The target was a PIG-L family deacetylase from Paracoccaceae. Its binding site combined loops rich in histidine and acidic residues with neighboring helices that presented aromatic, aliphatic and charged side chains. The binder was a 74-residue miniprotein that met this surface with a helix and adjoining strands. All structures and binding effects described here were computed, and none was measured.

Target sequence: MRGNLLRSLQDARPATAEMLIGGRSSLVVVAPHPDDETLGCGATLSEASRIGLDCSVICVTDGSRSHPASRDWPAARLAEERRRELLAAVGRLAPGAEVHWLGHPDCAAPEGEDAARQIGALIPRDALVLGPWIQDPHIDHERTAQLLRLLGSERLDLRFLDYPIWGRFREDGEVPADIWTLLARDAEGVKRAALTLTAAA

Starting binder sequence: MKVKYEAENFNEVLNIIEYYLREALKTGKEFEVEVVDKSDGTTYDSTIRVEDGLVIKARKSSKGKLKKEWEFEV

Predicted complex (target, then binder):
Amino acid sequence: MRGNLLRSLQDARPATAEMLIGGRSSLVVVAPHPDDETLGCGATLSEASRIGLDCSVICVTDGSRSHPASRDWPAARLAEERRRELLAAVGRLAPGAEVHWLGHPDCAAPEGEDAARQIGALIPRDALVLGPWIQDPHIDHERTAQLLRLLGSERLDLRFLDYPIWGRFREDGEVPADIWTLLARDAEGVKRAALTLTAAA
Amino acid sequence: MKVKYEAENFNEVLNIIEYYLREALKTGKEFEVEVVDKSDGTTYDSTIRVEDGLVIKARKSSKGKLKKEWEFEV
């Protein structure tokens, strides 16, 4: 459906984490950069952890170009700071969740079947997988979404749902027919009102 | 806090904005971020603040003319 994602989110169906998870035993968040797990999935990750799901985060890139005008930090030092921040954030959102750091350079997320299988090797059978929306207009988000589509063609056991971050800026696109808004609790100190989800085939 | 940057392309515009989203979330501080995309001359002016969640208000301008604005919770 052609349209504006931000407008369509106003009409999104409310869902609990239990409804989105659909009886699965694990949740995997695939984040193109450190922080995307929080910005796009923080509420979902926190709620899944609260109800006892096995949670993990796979971070594809190292976030080393998060401030490209800064010359004060070498890329390796910035990447290590971003990794440390990611571990702390996941520890707050989902205590005990595993974090898998793939370490690809920022703006250079990998492509192709070998990269998709590398990600897939970290994902339990029958997991719910949250990944970036393919129309989220950052190269690393687009590439990560493409990897997950490749993985889905071989892992029919997985359920995939998408989350937008930058897609809220799109003025036009193919807006998914199934859009959900997560109902999240305030008591955990993290609140996310919106999650754009495409039902996996 | 008000900051200004030039970016080589749109991916870098988004990276800079994301950096300040992270800083706002970490510190509770408000930021005004201006980024000029050198690839097409577009200016993005963003105000980032923390209320119950992280709120961004952004404007896209070209040749001194406002083209689009957004406000949403991240």
């Amino acid at each position: 459906m052609r349209g504006n994602l931000l407008r369509s989110l106003q009409d999104a169906r409310p869902a609990t984490a239990e409804m989105l998870i659909g009886g699965r035993s694990s949740l995997v968040v695939v984040a193109p950069h450190p922080d995307d797990e929080t910005l796009g999935c923080g509420a979902t990750l926190s709620e899944a952890s609260r109800i006892g799901l096995d949670c993990s985060v796979i971070c594809v890139t190292d976030g080393s170009r998060s401030h490209p005008a800064s010359r004060d930090w070498p890329a390796a030092r910035l990447a290590e700071e971003r990794r440390r921040e990611l571990l702390a954030a996941v520890g707050r959102l989902a205590p005990g969740a595993e974090v898998h750091w793939l370490g690809h350079p920022d703006c250079a997320a990998p492509e192709g079947e070998d990269a998709a299988r590398q990600i897939g090797a970290l994902i339990p059978r029958d997991a719910l997988v949250l990944g970036p929306w393919i129309q989220d207009p950052h190269i690393d988000h687009e590439r990560t979404a493409q990897l997950l589509r490749l993985l889905g063609s071989e892992r029919l056991d997985l359920r995939f749902l998408d989350y937008p971050i930058w897609g809220r800026f799109r003025e036009d696109g193919e807006v998914p027919a199934d859009i959900w808004t997560l109902l999240a609790r305030d008591a955990e100190g993290v609140k996310r009102a919106a999650l754009t989800l495409t039902a996996a085939a | 806090m008000k900051v200004k940057y030039e970016a080589e392309n749109f991916n870098e515009v988004l990276n800079i904005i994301e950096y300040y989203l992270r800083e706002a979330l970490k510190t509770g501080k408000e930021f005004e971020v201006e980024v000029v995309d050198k690839s097409d001359g577009t200016t993005y002016d963003s105000t980032i603040r923390v209320e119950d969640g992280l709120v961004i208000k952004a404007r896209k301008s070209s040749k001194g003319k406002l083209k689009k604005e957004w406000e949403f919770e991240v």

## Variant 1: N15->Y

The substitution N15->Y, in the binder's helix, sharply decreased predicted affinity. The asparagine had hydrogen-bonded to the target's H138 and R65 backbone while resting against S66. With tyrosine, no reliable binding mode emerged, which suggests that a large ring did not fit this polar niche.

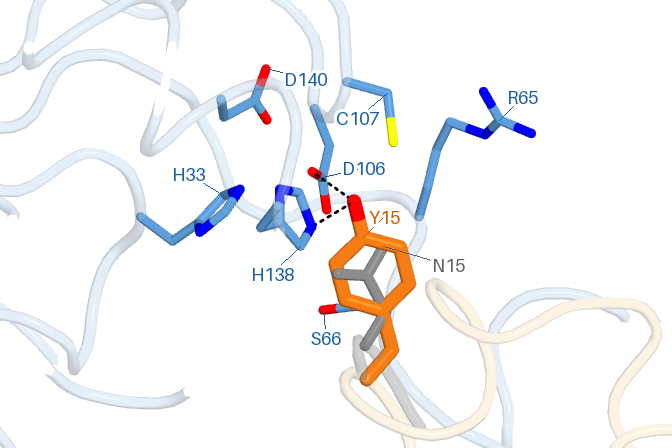
N15->Y near target R65, S66 and H138, with the old side chain gray, the new one orange and target residues blue. These views use one predicted model apiece and draw its polar contacts as dashes; the text counts only contacts that most of the models share.

## Variant 2: F72->L

Predicted affinity fell steeply with F72->L, on the binder's fifth strand. Phenylalanine had lain against target L6, R168 and F169, whereas leucine no longer reached L6. The smaller side chain probably left this patch underfilled. Elsewhere, binder R22 gained a hydrogen bond to target S66, and binder N15 lost its packing there.

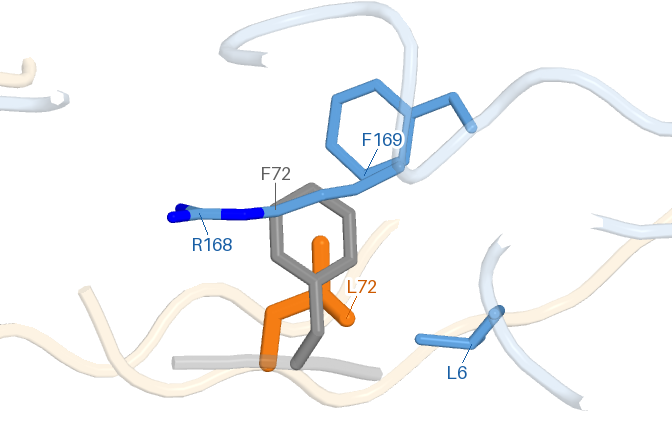
F72->L beside target L6, R168 and F169.

## Variant 3: L14->F

L14->F, in the helix, caused a large decrease in predicted affinity. Leucine had nestled against the target's H138 and W166. Phenylalanine kept W166 but exchanged H138 for P137 and F169. Both side chains are hydrophobic, so the cost more likely came from the ring's size and shape.

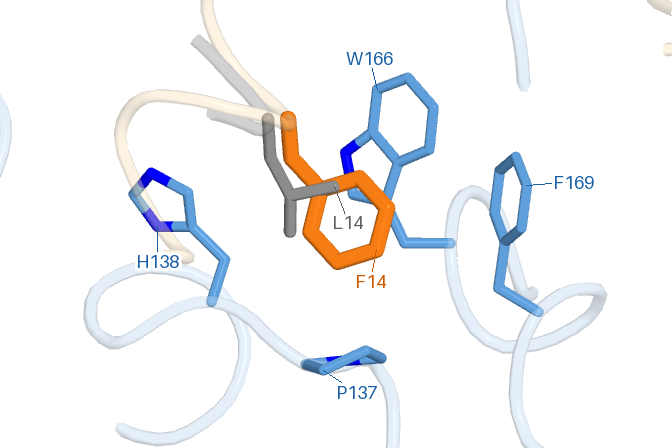
L14->F among target P137, H138, W166 and F169.

## Variant 4: Y5->K, N11->S, D52->P, W70->H

Together, Y5->K, N11->S, D52->P and W70->H greatly decreased predicted affinity, and the complex could not be modelled with confidence. Binder N11 had sat against target H138 and I139, hydrogen-bonding to the I139 backbone. Binder Y5 and W70 had covered target A69 and F169, respectively, while loop residue D52 only grazed target K191. Several contacts were disturbed at once, so no single substitution could be blamed.

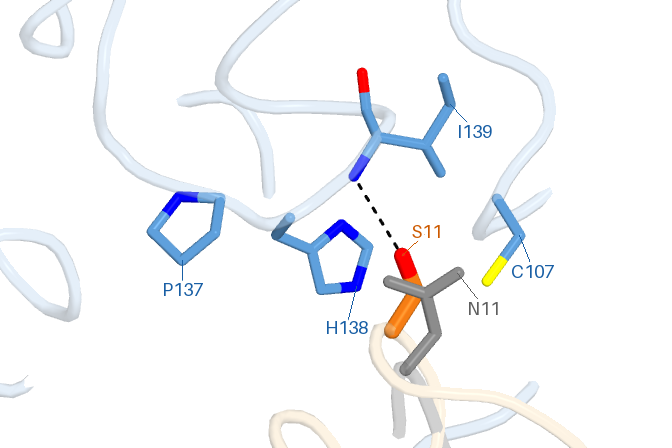
N11->S next to target P137, H138 and I139.

## Variant 5: E18->K, E32->R, W70->R, V74->R

The combination of E18->K, E32->R, W70->R and V74->R decreased predicted affinity. In the binder's helix, E18 had sat close to the like charges of target D35 and D36, and lysine formed salt bridges with both. On the strands, however, R70 gave up tryptophan's contact with target F169, and neither R32 nor R74 found a lasting partner. Binder F72 also lost target L6. Lost hydrophobic packing may have outweighed the better charge pairing.

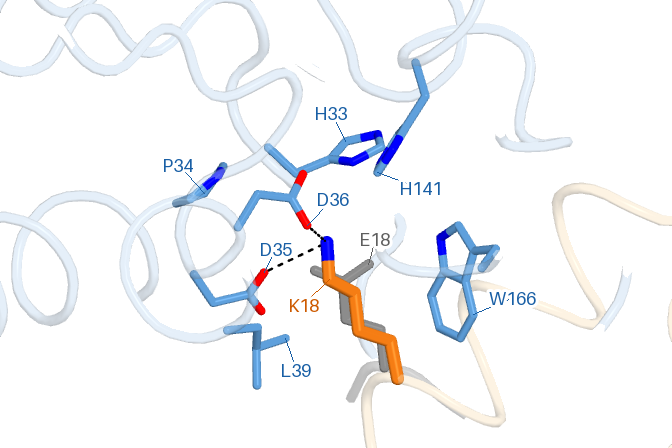
E18->K near target D35, D36, L39 and W166.

## Variant 6: E12->K

Reversing a charge in the helix with E12->K left predicted affinity essentially unchanged. The glutamate's salt bridge to target R65 gave way to a hydrogen bond from lysine to that residue's backbone. The salt bridge was apparently replaceable, and the starting design remained the running best.

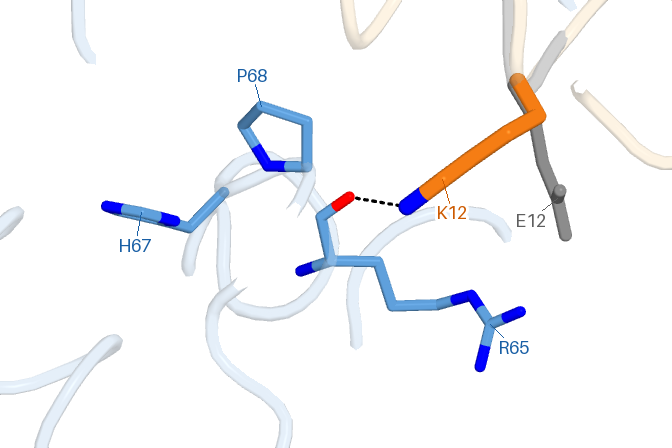
E12->K beside target R65, H67 and P68.

## Variant 7: L14->Y

With L14->Y, predicted affinity decreased markedly. Leucine's fit against target H138 and W166 was replaced by no dependable docked arrangement. Since phenylalanine had also fared poorly, aromatic bulk was a likelier cause than the hydroxyl alone.

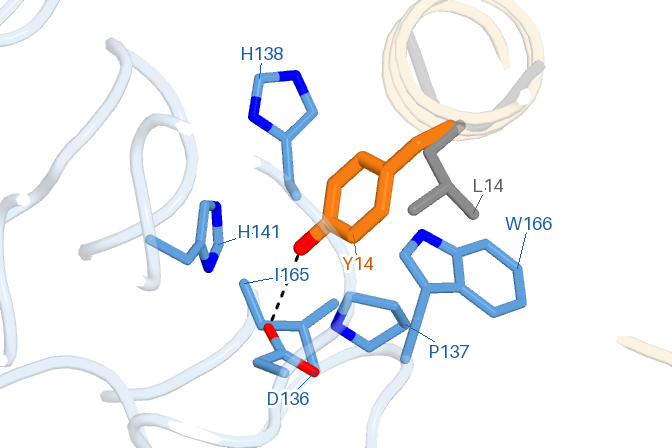
L14->Y near target P137, H138 and W166.

## Variant 8: E18->R

Predicted affinity increased with E18->R. Glutamate had touched target L39 and W166 but placed a negative charge beside D35 and D36. Arginine formed a salt bridge with target D106, hydrogen-bonded to H33 and lay along H33, D35 and W166. Relief of repulsion and the reach of the guanidinium group plausibly both helped. This variant became the running best.

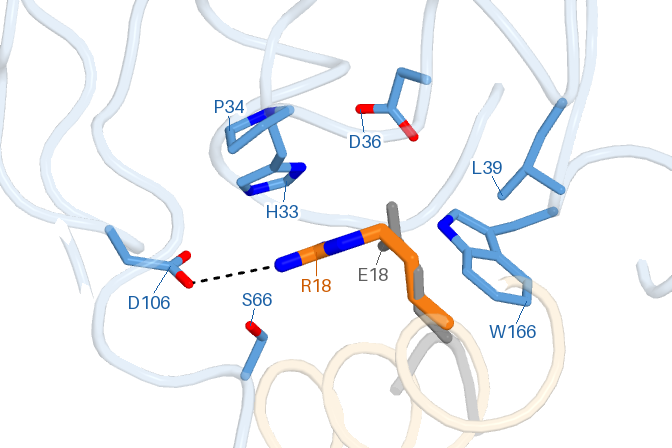
E18->R among target H33, D36, D106 and W166.

## Variant 9: F10->L, R18->K, L21->A, W70->F

Combining F10->L, R18->K, L21->A and W70->F produced a steep decrease in predicted affinity. The binder shifted on the target. Its K18 paired with target D36 instead of D106, and its A21 lost leucine's contacts with L39 and W166. Binder L10 still met target P137. F70 lacked tryptophan's hydrogen bonds and occupied the target's L6, R168 and F169 patch, while binder F72 lost L6 and F169. The rearrangement could not be traced to one substitution.

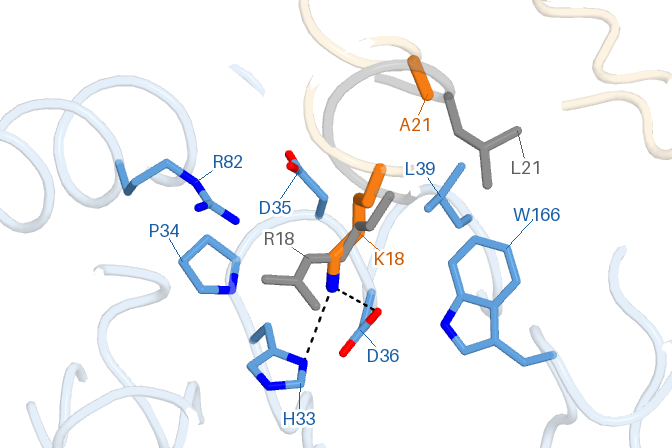
R18->K and L21->A near target D35, D36, L39 and W166.

## Variant 10: V74->L

V74->L, at the binder's C-terminus, increased predicted affinity. Valine had touched target L39, whereas the longer leucine reached R168, whose aliphatic stem can support nonpolar packing. Binder L14 also gained contact with target F169. Better hydrophobic coverage may explain the gain, although binder R22 moved near the like charge of target R82. The running best now carried R18 and L74.

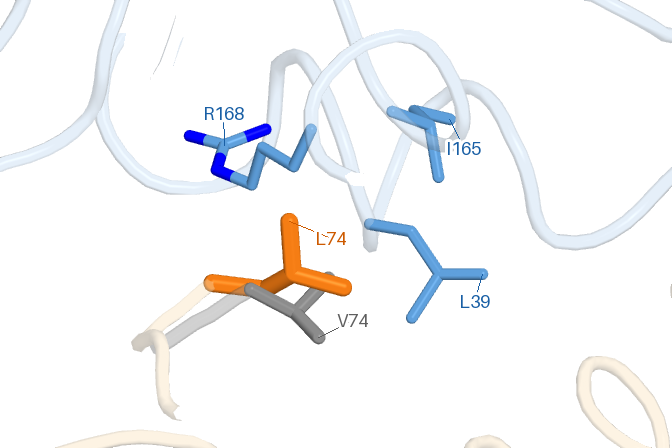
V74->L beside target L39, I165 and R168.

## Variant 11: F72->Y

Adding a hydroxyl through F72->Y decreased predicted affinity substantially. Tyrosine retained target L6, R168 and F169 and added a hydrogen bond to the I165 backbone, so its own contacts did not explain the result. Burying the hydroxyl may have been costly, or it may have nudged the interface, since binder L14 lost target F169 and binder R22 lost target E85.

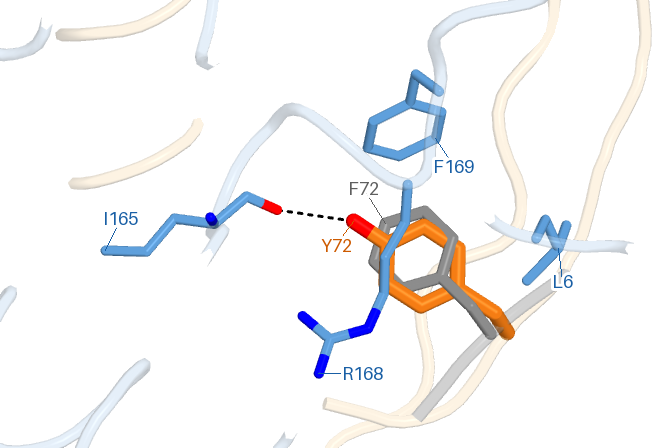
F72->Y among target L6, I165, R168 and F169.

## Variant 12: N15->V, R18->K, A58->M, K60->P

A large decrease in predicted affinity followed N15->V, R18->K, A58->M and K60->P. No credible complex was obtained. Valine could not make the side-chain hydrogen bonds of binder N15, whose target partners included D106 and H138, and lysine replaced the arginine paired with D106. On the fourth strand, methionine added bulk where alanine had met target F169, while proline removed a salt bridge to E171 and may have distorted the strand. Any of these could have contributed.

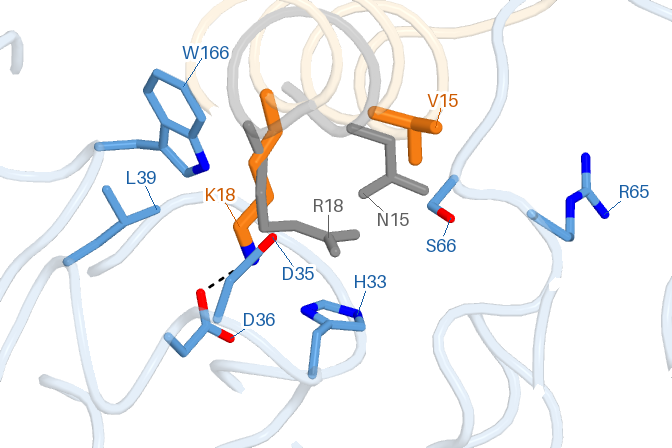
R18->K and N15->V near target H33, D35, R65 and S66.

## Variant 13: I17->M, L21->A, Y44->W, K68->S

The set I17->M, L21->A, Y44->W and K68->S increased predicted affinity. In the binder's helix, M17 kept isoleucine's contact with target W166 and added F169, while A21 retained L39 but released W166. On the strands, W44 reached target F169 where tyrosine had made no stable contact, and S68 hydrogen-bonded to E171, which lysine had only leaned against. Fuller enclosure of F169 was a plausible reason, though no substitution was isolated. All four entered the running best.

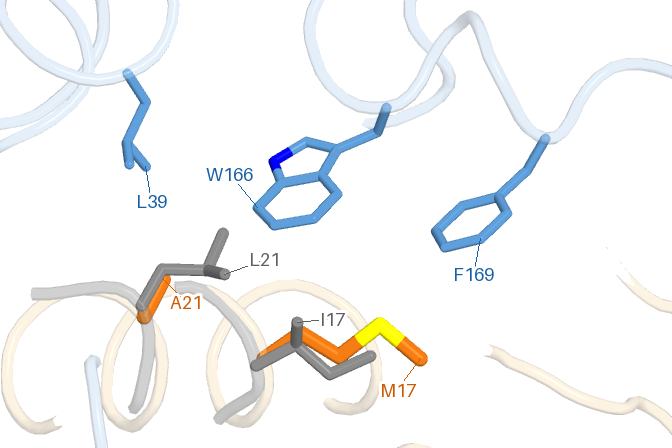
I17->M and L21->A beside target L39, W166 and F169.

## Variant 14: W70->F

Predicted affinity held about level with W70->F, on the fifth strand. Phenylalanine preserved packing against target L6, F169 and E171 without tryptophan's hydrogen bond to the F169 backbone, suggesting that the ring mattered more than the bond. Binder E12 also lost a salt bridge to target R71. The running best kept tryptophan.

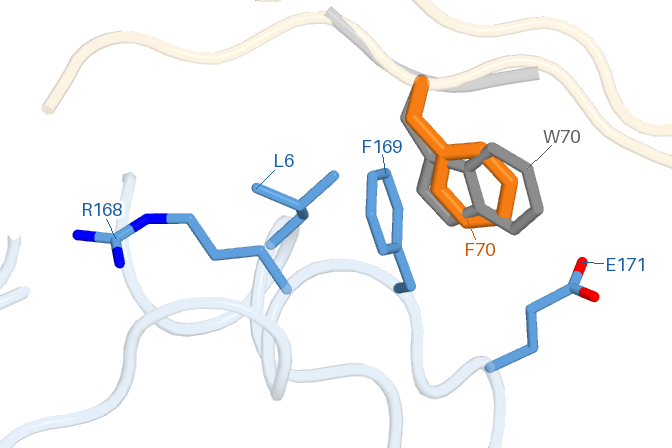
W70->F near target L6, F169 and E171.

## Variant 15: E8->M

E8->M made no appreciable difference to predicted affinity. Neither side chain at this binder loop position engaged the target consistently, so exchanging charge for hydrophobicity had little to act on. The substitution was not retained.

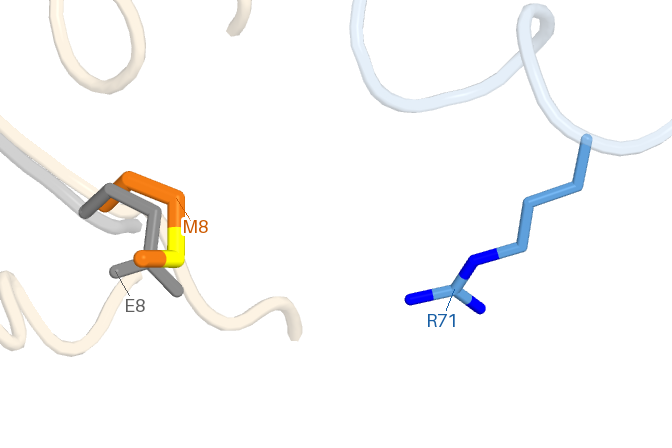
E8->M with target R71.

## Variant 16: Y20->F, D52->P, W70->H, E73->Y

Predicted affinity dropped sharply when Y20->F, D52->P, W70->H and E73->Y were combined. In the binder's helix, F20 lost tyrosine's hydrogen bond and packing with target H67 and met P68 instead. Binder H70 kept target F169 and hydrogen-bonded to N4 but lost L6 and E171. Binder P52 drew back from target K191, and position 73 remained marginal. Binder F72 and L74 also lost target L6 and I165, respectively. Thinner packing along the fifth strand may have contributed, but the individual effects were unresolved.

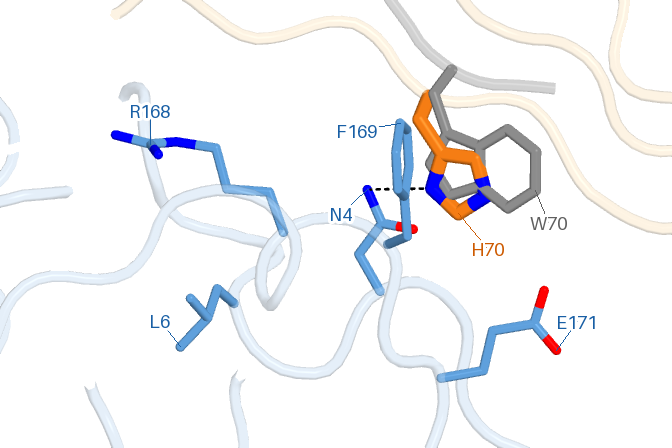
W70->H among target N4, L6, F169 and E171.

## Variant 17: W70->Y

With W70->Y, predicted affinity stayed much the same. Tyrosine reproduced tryptophan's packing on target L6, F169 and E171 and its bond to the F169 backbone, and added a hydrogen bond to E171. As with phenylalanine, binder E12 lost its pairing with target R71. A large aromatic ring seemed sufficient here, and the running best was unchanged.

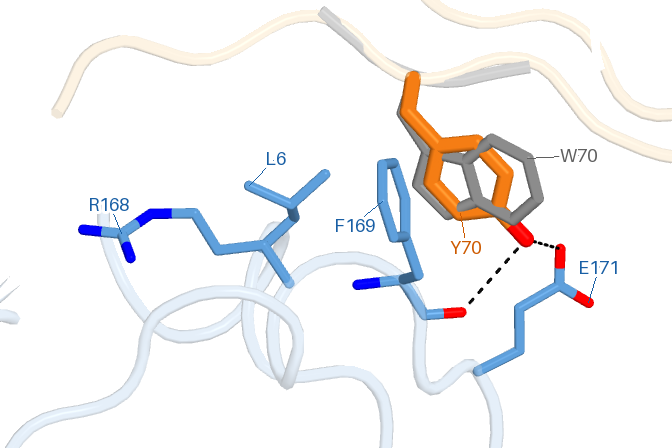
W70->Y beside target L6, R168, F169 and E171.

## Variant 18: K26->N

K26->N, in the helix, left predicted affinity about where it was. Lysine had formed a salt bridge with target E85 in the starting design but only brushed it in the running best. Asparagine made no persistent contact, so little was there to lose. It was not carried forward.

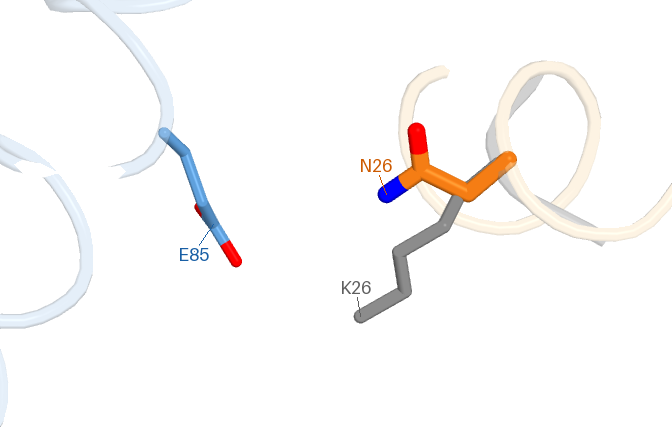
K26->N near target E85.

## The overall best design

Variant 13 was the overall best, carrying I17->M, E18->R, L21->A, Y44->W, K68->S and V74->L. Its interface was modelled with confidence, and its predicted affinity was far higher than that of the starting design.

Final binder sequence: MKVKYEAENFNEVLNIMRYYAREALKTGKEFEVEVVDKSDGTTWDSTIRVEDGLVIKARKSSKGKLKSEWEFEL

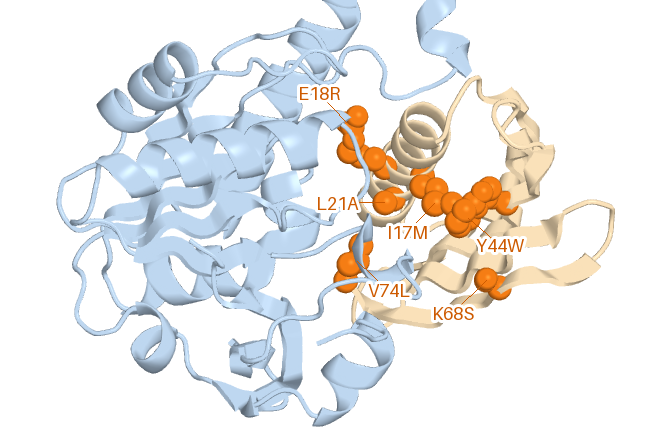
The final complex, with the target pale blue, the binder pale orange and side chains that differ from the start as orange spheres.

## What the target wants

Along the binder's helix, the predictions favored arginine at 18, facing the target's acidic pocket and paired with D106, over the original glutamate. Lysine there appeared only in combinations that lowered predicted affinity, so its own effect remained uncertain. They also favored asparagine at 15, bonded to target H138 and the R65 backbone, and leucine at 14, against H138 and W166. Aromatic replacements at either position were strongly disfavored. Binder N11, Y20 and R22 supplied further polar contacts, though none was tested alone.

Around target L6, W166, R168 and F169, the predictions favored close hydrophobic coverage. Binder position 72 preferred phenylalanine to both leucine and tyrosine, 74 preferred leucine to valine, and 70 accepted tryptophan, phenylalanine or tyrosine in the best design. M17, A21, W44 and S68 were supported only as a group, while binder positions 8, 12 and 26 tolerated the substitutions tried. Overall, the predictions favored matching the acidic pocket's charge and surrounding target F169 with nonpolar side chains, while avoiding extra bulk at binder positions 14 and 15 and any departure from phenylalanine at 72.